The starting design is a nanobody with no well-defined position on its target, an HTH DtxR-type domain-containing protein. All structures and binding outcomes here are computer predictions, not measurements.

Target: MKLHASGEDYLEAILVLKKKLDMVRSVDVARHMGVSKPSVCVAVNTLKDGGFLTMDEDHLLHLTDVGREVAEKIYERHCFFTEQLIAAGVDPETAEVDACRIEHVISNESFERLKEAAFRNQESEISALSKAIKDKPIE

Starting nanobody: DVQLVESGGGVVQPGGSLRLSCVASGYISSNHSMGWYRQAPGKEREKVAHILFLDLTIYADSAKGRFTISRDESKNTVYLQMNSLRPEDTAAYYCRARERRSQAVYWGQGTLVTVSS

Co-folded model of the target and the binder:
């Protein structure tokens, strides 16, 4: 089942909140995301119906394995694009806003290839420096 | 609109510590990027530390290992813990917030840090 970007944002928020809090409730999500409690209620019910999260008898939120996989993927994309944009000279605040947009629209294949390309560029720079050193022999 | 008020500045000897606070009057959450900037006399304002969405932190090279930025959302407050202070850290320190949706930028009025022997 394919999620909308807003659903992915909710799953990511729950993942992040679980790292900070032992118990995550809808009120914690509402506060973290700056949205109304009714909006969270609607989103939580949709995500429960889709099999991405559960709510227990104490109204605590828990990610399913599928929900966690989605949340972790979005989290990884956010960090990668934020770091890459900052490395390219983008203002950190602008970088994070742009990363939040990119993380939802990029396919996993494109993301994986971008990660590989970023790694190759790093290797290329190291290799060029090594070659420049070797091309100036001591006599 | 968000109003930012810095406090915690002062005069300290080299090697000392200070904790700066930035209290926001409006709603501040992980949907705002918060940062500390500084400006020494006769110099351009420079970035010191940022706390980004998802609480990712970024530090200027001059601040790494000595300064720590943190956020307490329950108090609408961002902190800058400054340790091992040096004379070159002397500057006016400014809190900055950027709202994600509107891209609006808000600045505090600054708090002065003086490090002198």

Residues are numbered sequentially along each chain, not by an antibody scheme. Each variant is built on the current lead, which at first is the starting design.

## Variant 1: L54I

The replacement L54I, in the binder's CDR2, leaves predicted binding about the same. Isoleucine keeps leucine's size and hydrophobicity but branches closer to the backbone. Neither version settles on the target, and leucine stays.

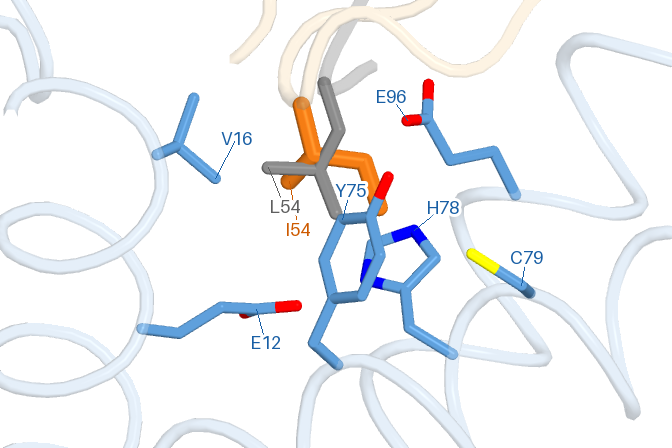
L54I near target E12, V16, Y75 and H78, with the old side chain gray, the new one orange and target residues blue. These views use one predicted model apiece and draw its polar contacts as dashes; the text counts only contacts that most of the models share.

## Variant 2: Q103D

Q103D, in CDR3, is computed to be unfavorable. A neutral amide gives way to a shorter, negatively charged side chain. With no reliable pose before or after, contacts cannot explain the loss.

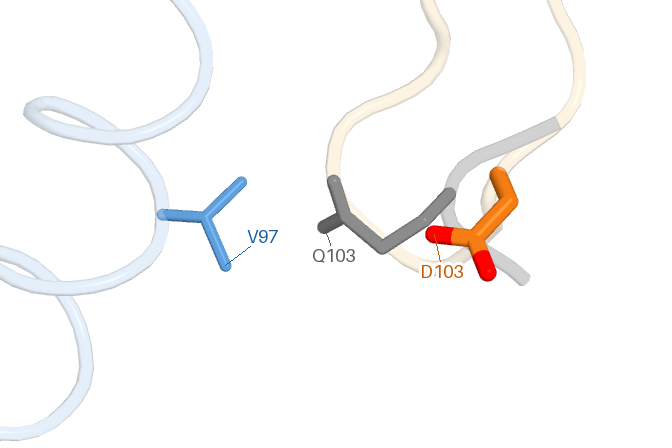
Q103D beside target V97.

## Variant 3: L54T

With L54T, predicted binding is essentially unchanged. Threonine makes this CDR2 position smaller and more polar, but the nanobody's placement remains uncertain, and the replacement is not kept.

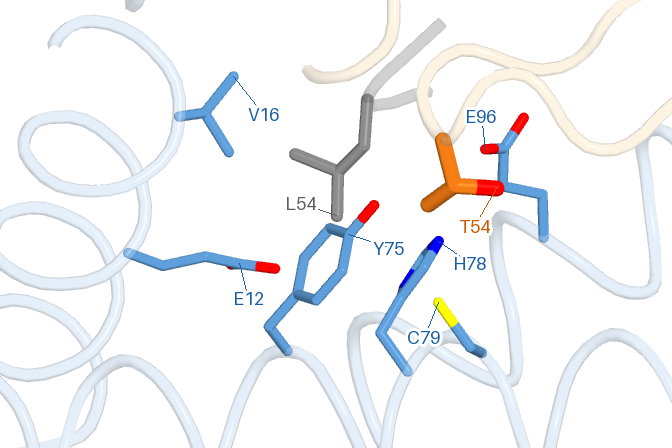
L54T with target E12, V16, Y75 and H78.

## Variant 4: L56S

L56S, also in CDR2, is expected neither to help nor to hurt. Serine trades hydrophobic bulk for a small hydroxyl group, with no defined interface in either case. The starting design remains the current lead.

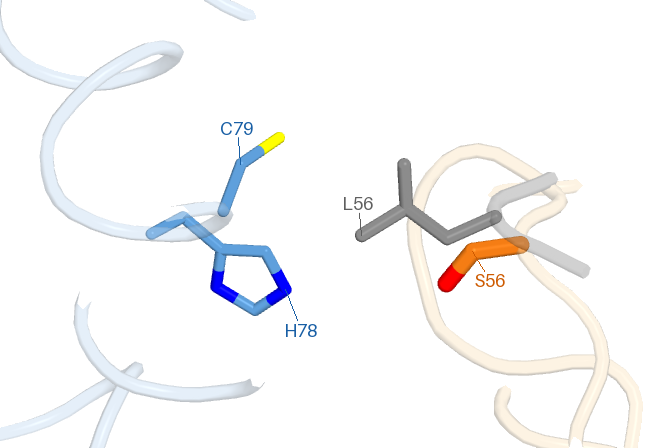
L56S near target H78 and C79.

## Variant 5: L56F

Predicted binding is weaker with L56F. Since serine is tolerated here, a large, rigid ring may be harder to accommodate than a small side chain, although there is no dependable pose to confirm this.

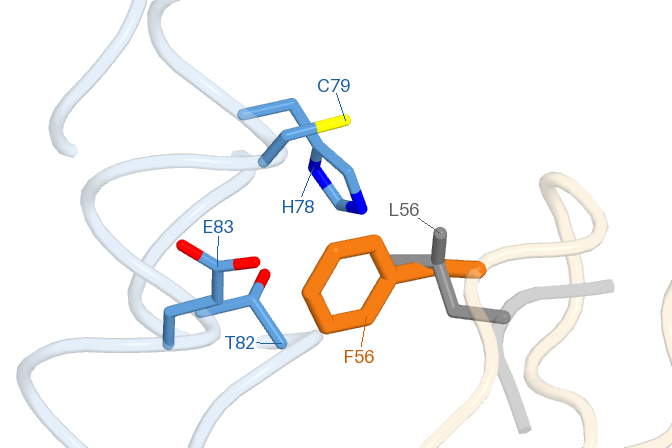
L56F with target H78, C79, T82 and E83.

## Variant 6: H50N+R98W

H50N+R98W is computed to be roughly neutral. CDR2 exchanges an imidazole ring for a small amide, while CDR3 exchanges a positive charge for a large aromatic ring. The binder still has no clear placement, and neither replacement is carried forward.

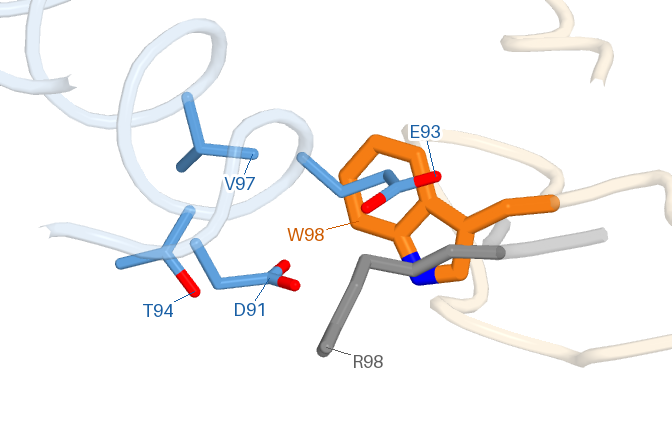
R98W near target D91, E93, T94 and V97.

## Variant 7: S33R+D55T

The pair S33R+D55T is expected to hurt. It adds a long, positive side chain to CDR1 and removes a negative one from CDR2. Neither design docks convincingly, and the loss cannot be assigned to either replacement alone.

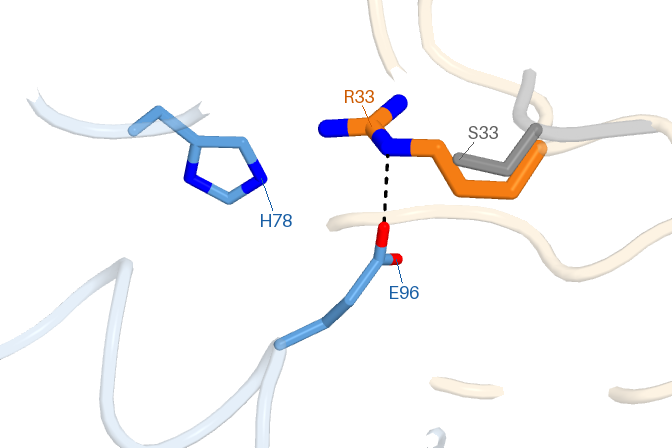
S33R with target H78 and E96, the old binder overlaid on the new pose.

## Variant 8: S33D

S33D weakens predicted binding. Both charges have now appeared at this CDR1 position in unfavorable variants, which may indicate a preference for something small and neutral, though the poses are too uncertain to show why. Serine is retained.

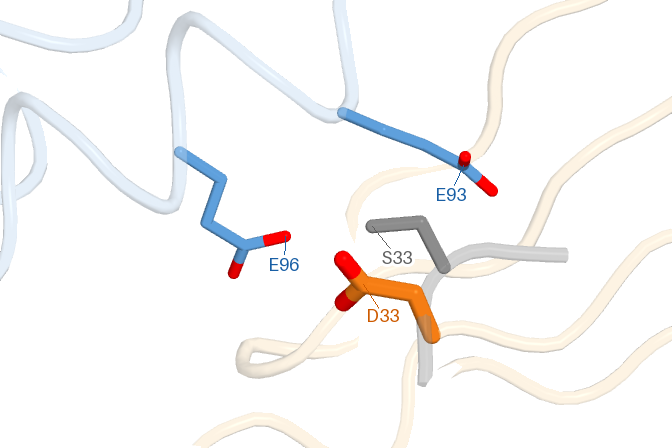
S33D near target E93 and E96.

## Variant 9: F53W

F53W, in CDR2, is computed to be favorable, and this variant becomes the current lead. Where the F53 design has no settled position, W53 rests against target H78, E96 and C100, and its backbone forms a hydrogen bond to target E96.

Tryptophan offers a broader aromatic surface than phenylalanine. It plausibly covers enough of this helical patch to anchor the loop, giving the rest of the nanobody a definite place to sit.

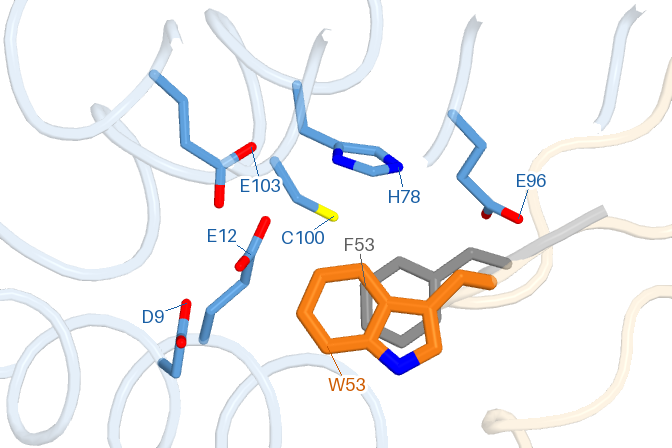
F53W among target H78, E96, C100 and E103.

## Variant 10: S33K

Predicted binding is much weaker with S33K. In the current lead, binder S33 lies against target E93; with lysine, the defined pose disappears. A positive charge might look like a good partner for that glutamate, but lysine, arginine and aspartate are all larger than serine, and all occur in unfavorable variants. Limited room, or the cost of burying a charge, would fit all three.

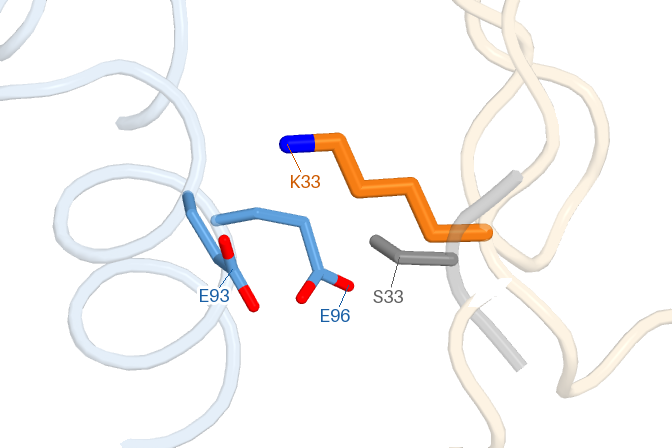
S33K near target E93 and E96.

## Variant 11: R96K

R96K, in CDR3, makes little difference to predicted binding. Arginine forms a salt bridge with target E93, and lysine preserves it, suggesting that the charge matters more than the group carrying it. The current lead keeps R96.

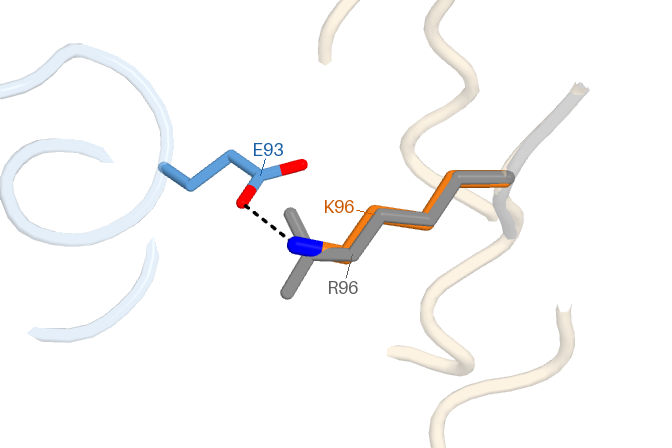
R96K beside target E93, the old binder overlaid on the new pose.

## Variant 12: N31M+L52A

N31M+L52A is computed to be unfavorable. Beforehand, N31 in CDR1 only grazes target H32, M33 and G34, while L52 in CDR2 leans on target E96. Afterward, the binder cannot be placed reliably. Shortening leucine to alanine may remove useful packing next to binder W53, but the longer, nonpolar methionine could also be responsible. Both replacements are dropped.

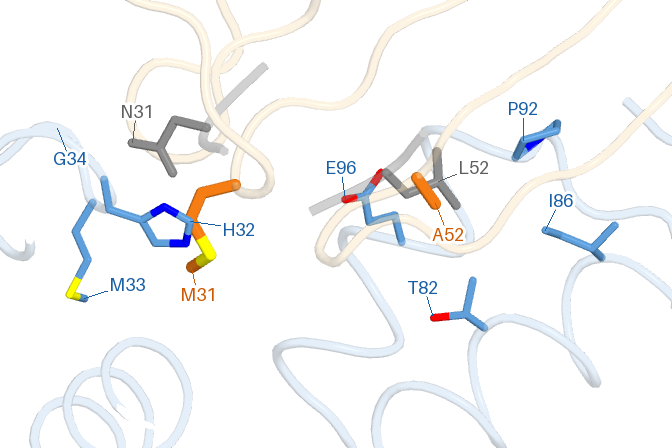
N31M+L52A with target H32, M33, G34, P92 and E96.

## Variant 13: I58Y

I58Y, in CDR2, is expected to help, and it joins F53W in the current lead. Isoleucine contacts target I86, whereas tyrosine reaches both I86 and P92. Aromatic rings pack well against proline, so spanning these two nonpolar residues is a likely source of the gain.

The interface also adjusts elsewhere. Binder W53 gains a further hydrogen bond to target E96, and binder R100 forms a salt bridge with target E103.

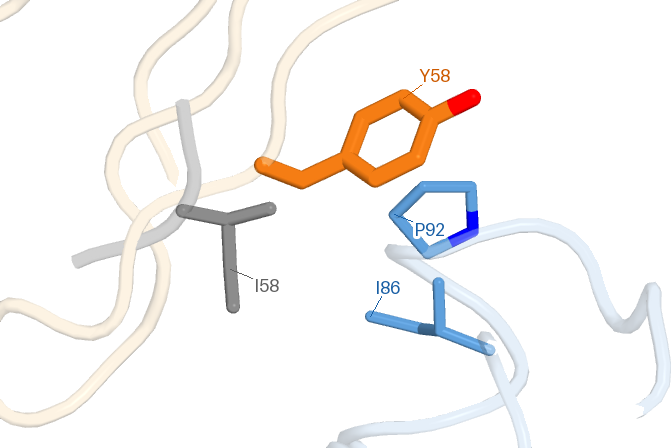
I58Y beside target I86 and P92.

## Variant 14: L54T

L54T, now made in the current lead, is computed to be strongly unfavorable. Binder L54 nestles against target V16, Y75 and H78, and with threonine the pose becomes uncertain. Threonine is probably too short and polar for this largely hydrophobic patch.

The same replacement is neutral in the starting design, presumably because there is no settled interface to lose. Tolerance in one background need not carry over to another.

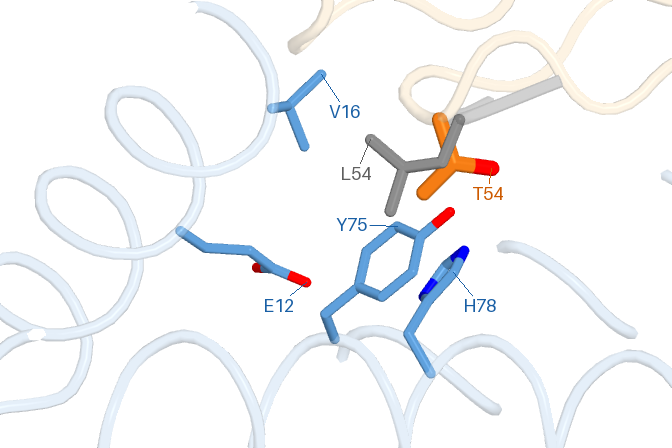
L54T among target E12, V16, Y75 and H78.

## Variant 15: W53H

With W53H, predicted binding is weaker. Histidine keeps the hydrogen bonds and packing with target E96 but gives up tryptophan's contact with target V97 and C100. Binder S33 also loses its hydrogen bond to target E96, and binder R100 its salt bridge with target E103.

Both phenylalanine and histidine thus fall short of tryptophan here. The size of the ring system appears to supply something that hydrogen bonding alone does not, and W53 stays.

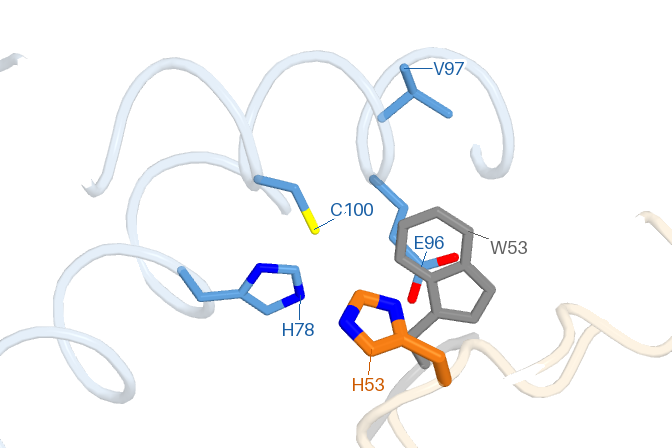
W53H with target H78, E96, V97 and C100.

## Variant 16: L52P

L52P is expected to hurt badly. Leucine sits against target P92 and E96, and the proline variant has no dependable pose. Proline reaches less far, restricts the backbone and lacks an amide hydrogen, so it may both remove packing and distort the stretch of CDR2 that presents W53 and L54. Lost packing would also fit the earlier variant containing L52A.

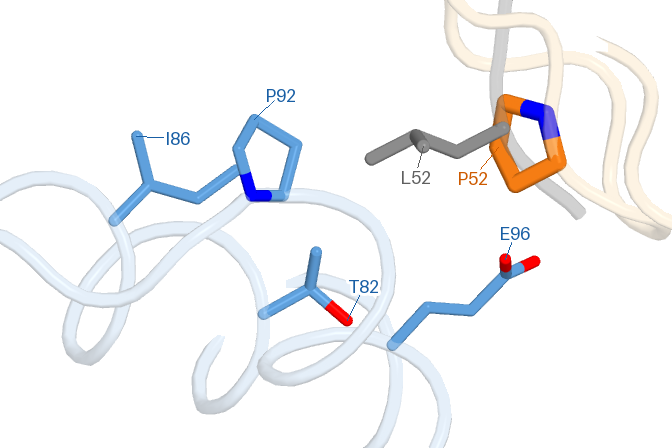
L52P near target T82, I86, P92 and E96.

## Variant 17: R98F+E99D

Predicted binding is much stronger with R98F+E99D, and both CDR3 replacements are kept. Binder R98 lies along target E93 and forms a salt bridge with it. F98 gives up that bridge but contacts both E93 and the hydrophobic V97 of the target. Binder E99 only brushes target M33, and D99 makes no persistent contact.

Other loops change partners too. Binder N31 moves its hydrogen bond from the backbone of target H32 to that of target R31, and packs against target G34. Binder W53 gains a hydrogen bond to the backbone of target H32 and loses one to target E96, while binder S30 loses its hydrogen bond to target K20.

Nonpolar packing by F98 is a tempting explanation, especially as binder R96 still pairs with target E93. However, neither replacement is tested alone, and D99 could act through loop shape. The neutral variant containing R98W says little about aromatics here, since it has a second replacement and no defined pose.

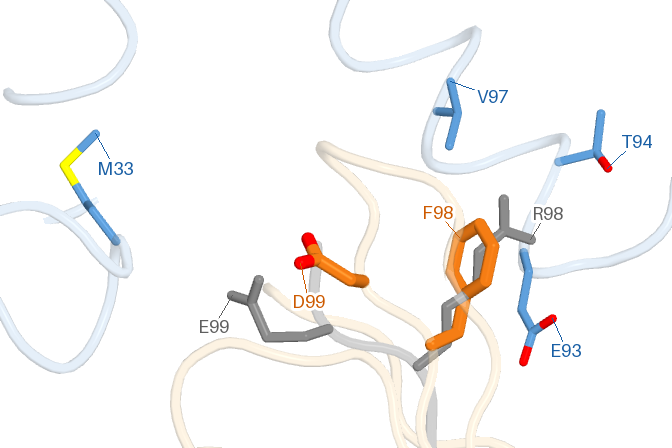
R98F+E99D with target M33, E93, T94 and V97.

## The resulting interface

The best design overall carries F53W+I58Y+R98F+E99D. Its predicted binding is much stronger than that of the starting design, and its interface is modelled with moderate confidence.

Final nanobody: DVQLVESGGGVVQPGGSLRLSCVASGYISSNHSMGWYRQAPGKEREKVAHILWLDLTYYADSAKGRFTISRDESKNTVYLQMNSLRPEDTAAYYCRAFDRRSQAVYWGQGTLVTVSS

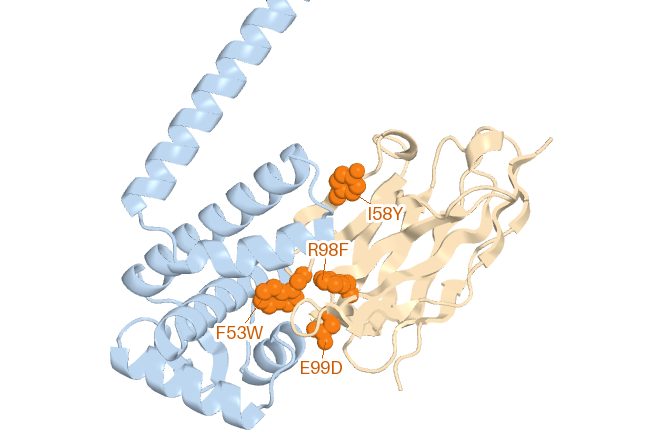
The whole final complex, with the target pale blue, the binder pale orange and side chains that differ from the start as orange spheres.

The predictions favor a binder built around a hydrophobic CDR2. Position 53 does best with tryptophan, which in the final model packs against target H32, M33 and C100 while its backbone bonds to target E96. Leucines flank it, with L52 against target P92 and E96, and L54 against target E12, V16, Y75 and H78. Tyrosine at binder position 58 covers target I86 and P92.

In CDR3, the predictions favor F98 against target E93 and V97, in combination with D99, and accept either arginine or lysine at position 96 opposite target E93. In CDR1, they favor the small S33, hydrogen bonded to target E96. Modelled salt bridges also join binder K47 to target D91, and binder D55 and E73 to target K20, though their individual contributions are untested.

The changes to avoid, on these predictions, are a larger, charged side chain at binder position 33, proline at 52, a smaller ring at 53 and a short polar residue at 54. Phenylalanine at 56 and aspartate at 103 are also disfavored, although they are tested only before the binder has a defined pose.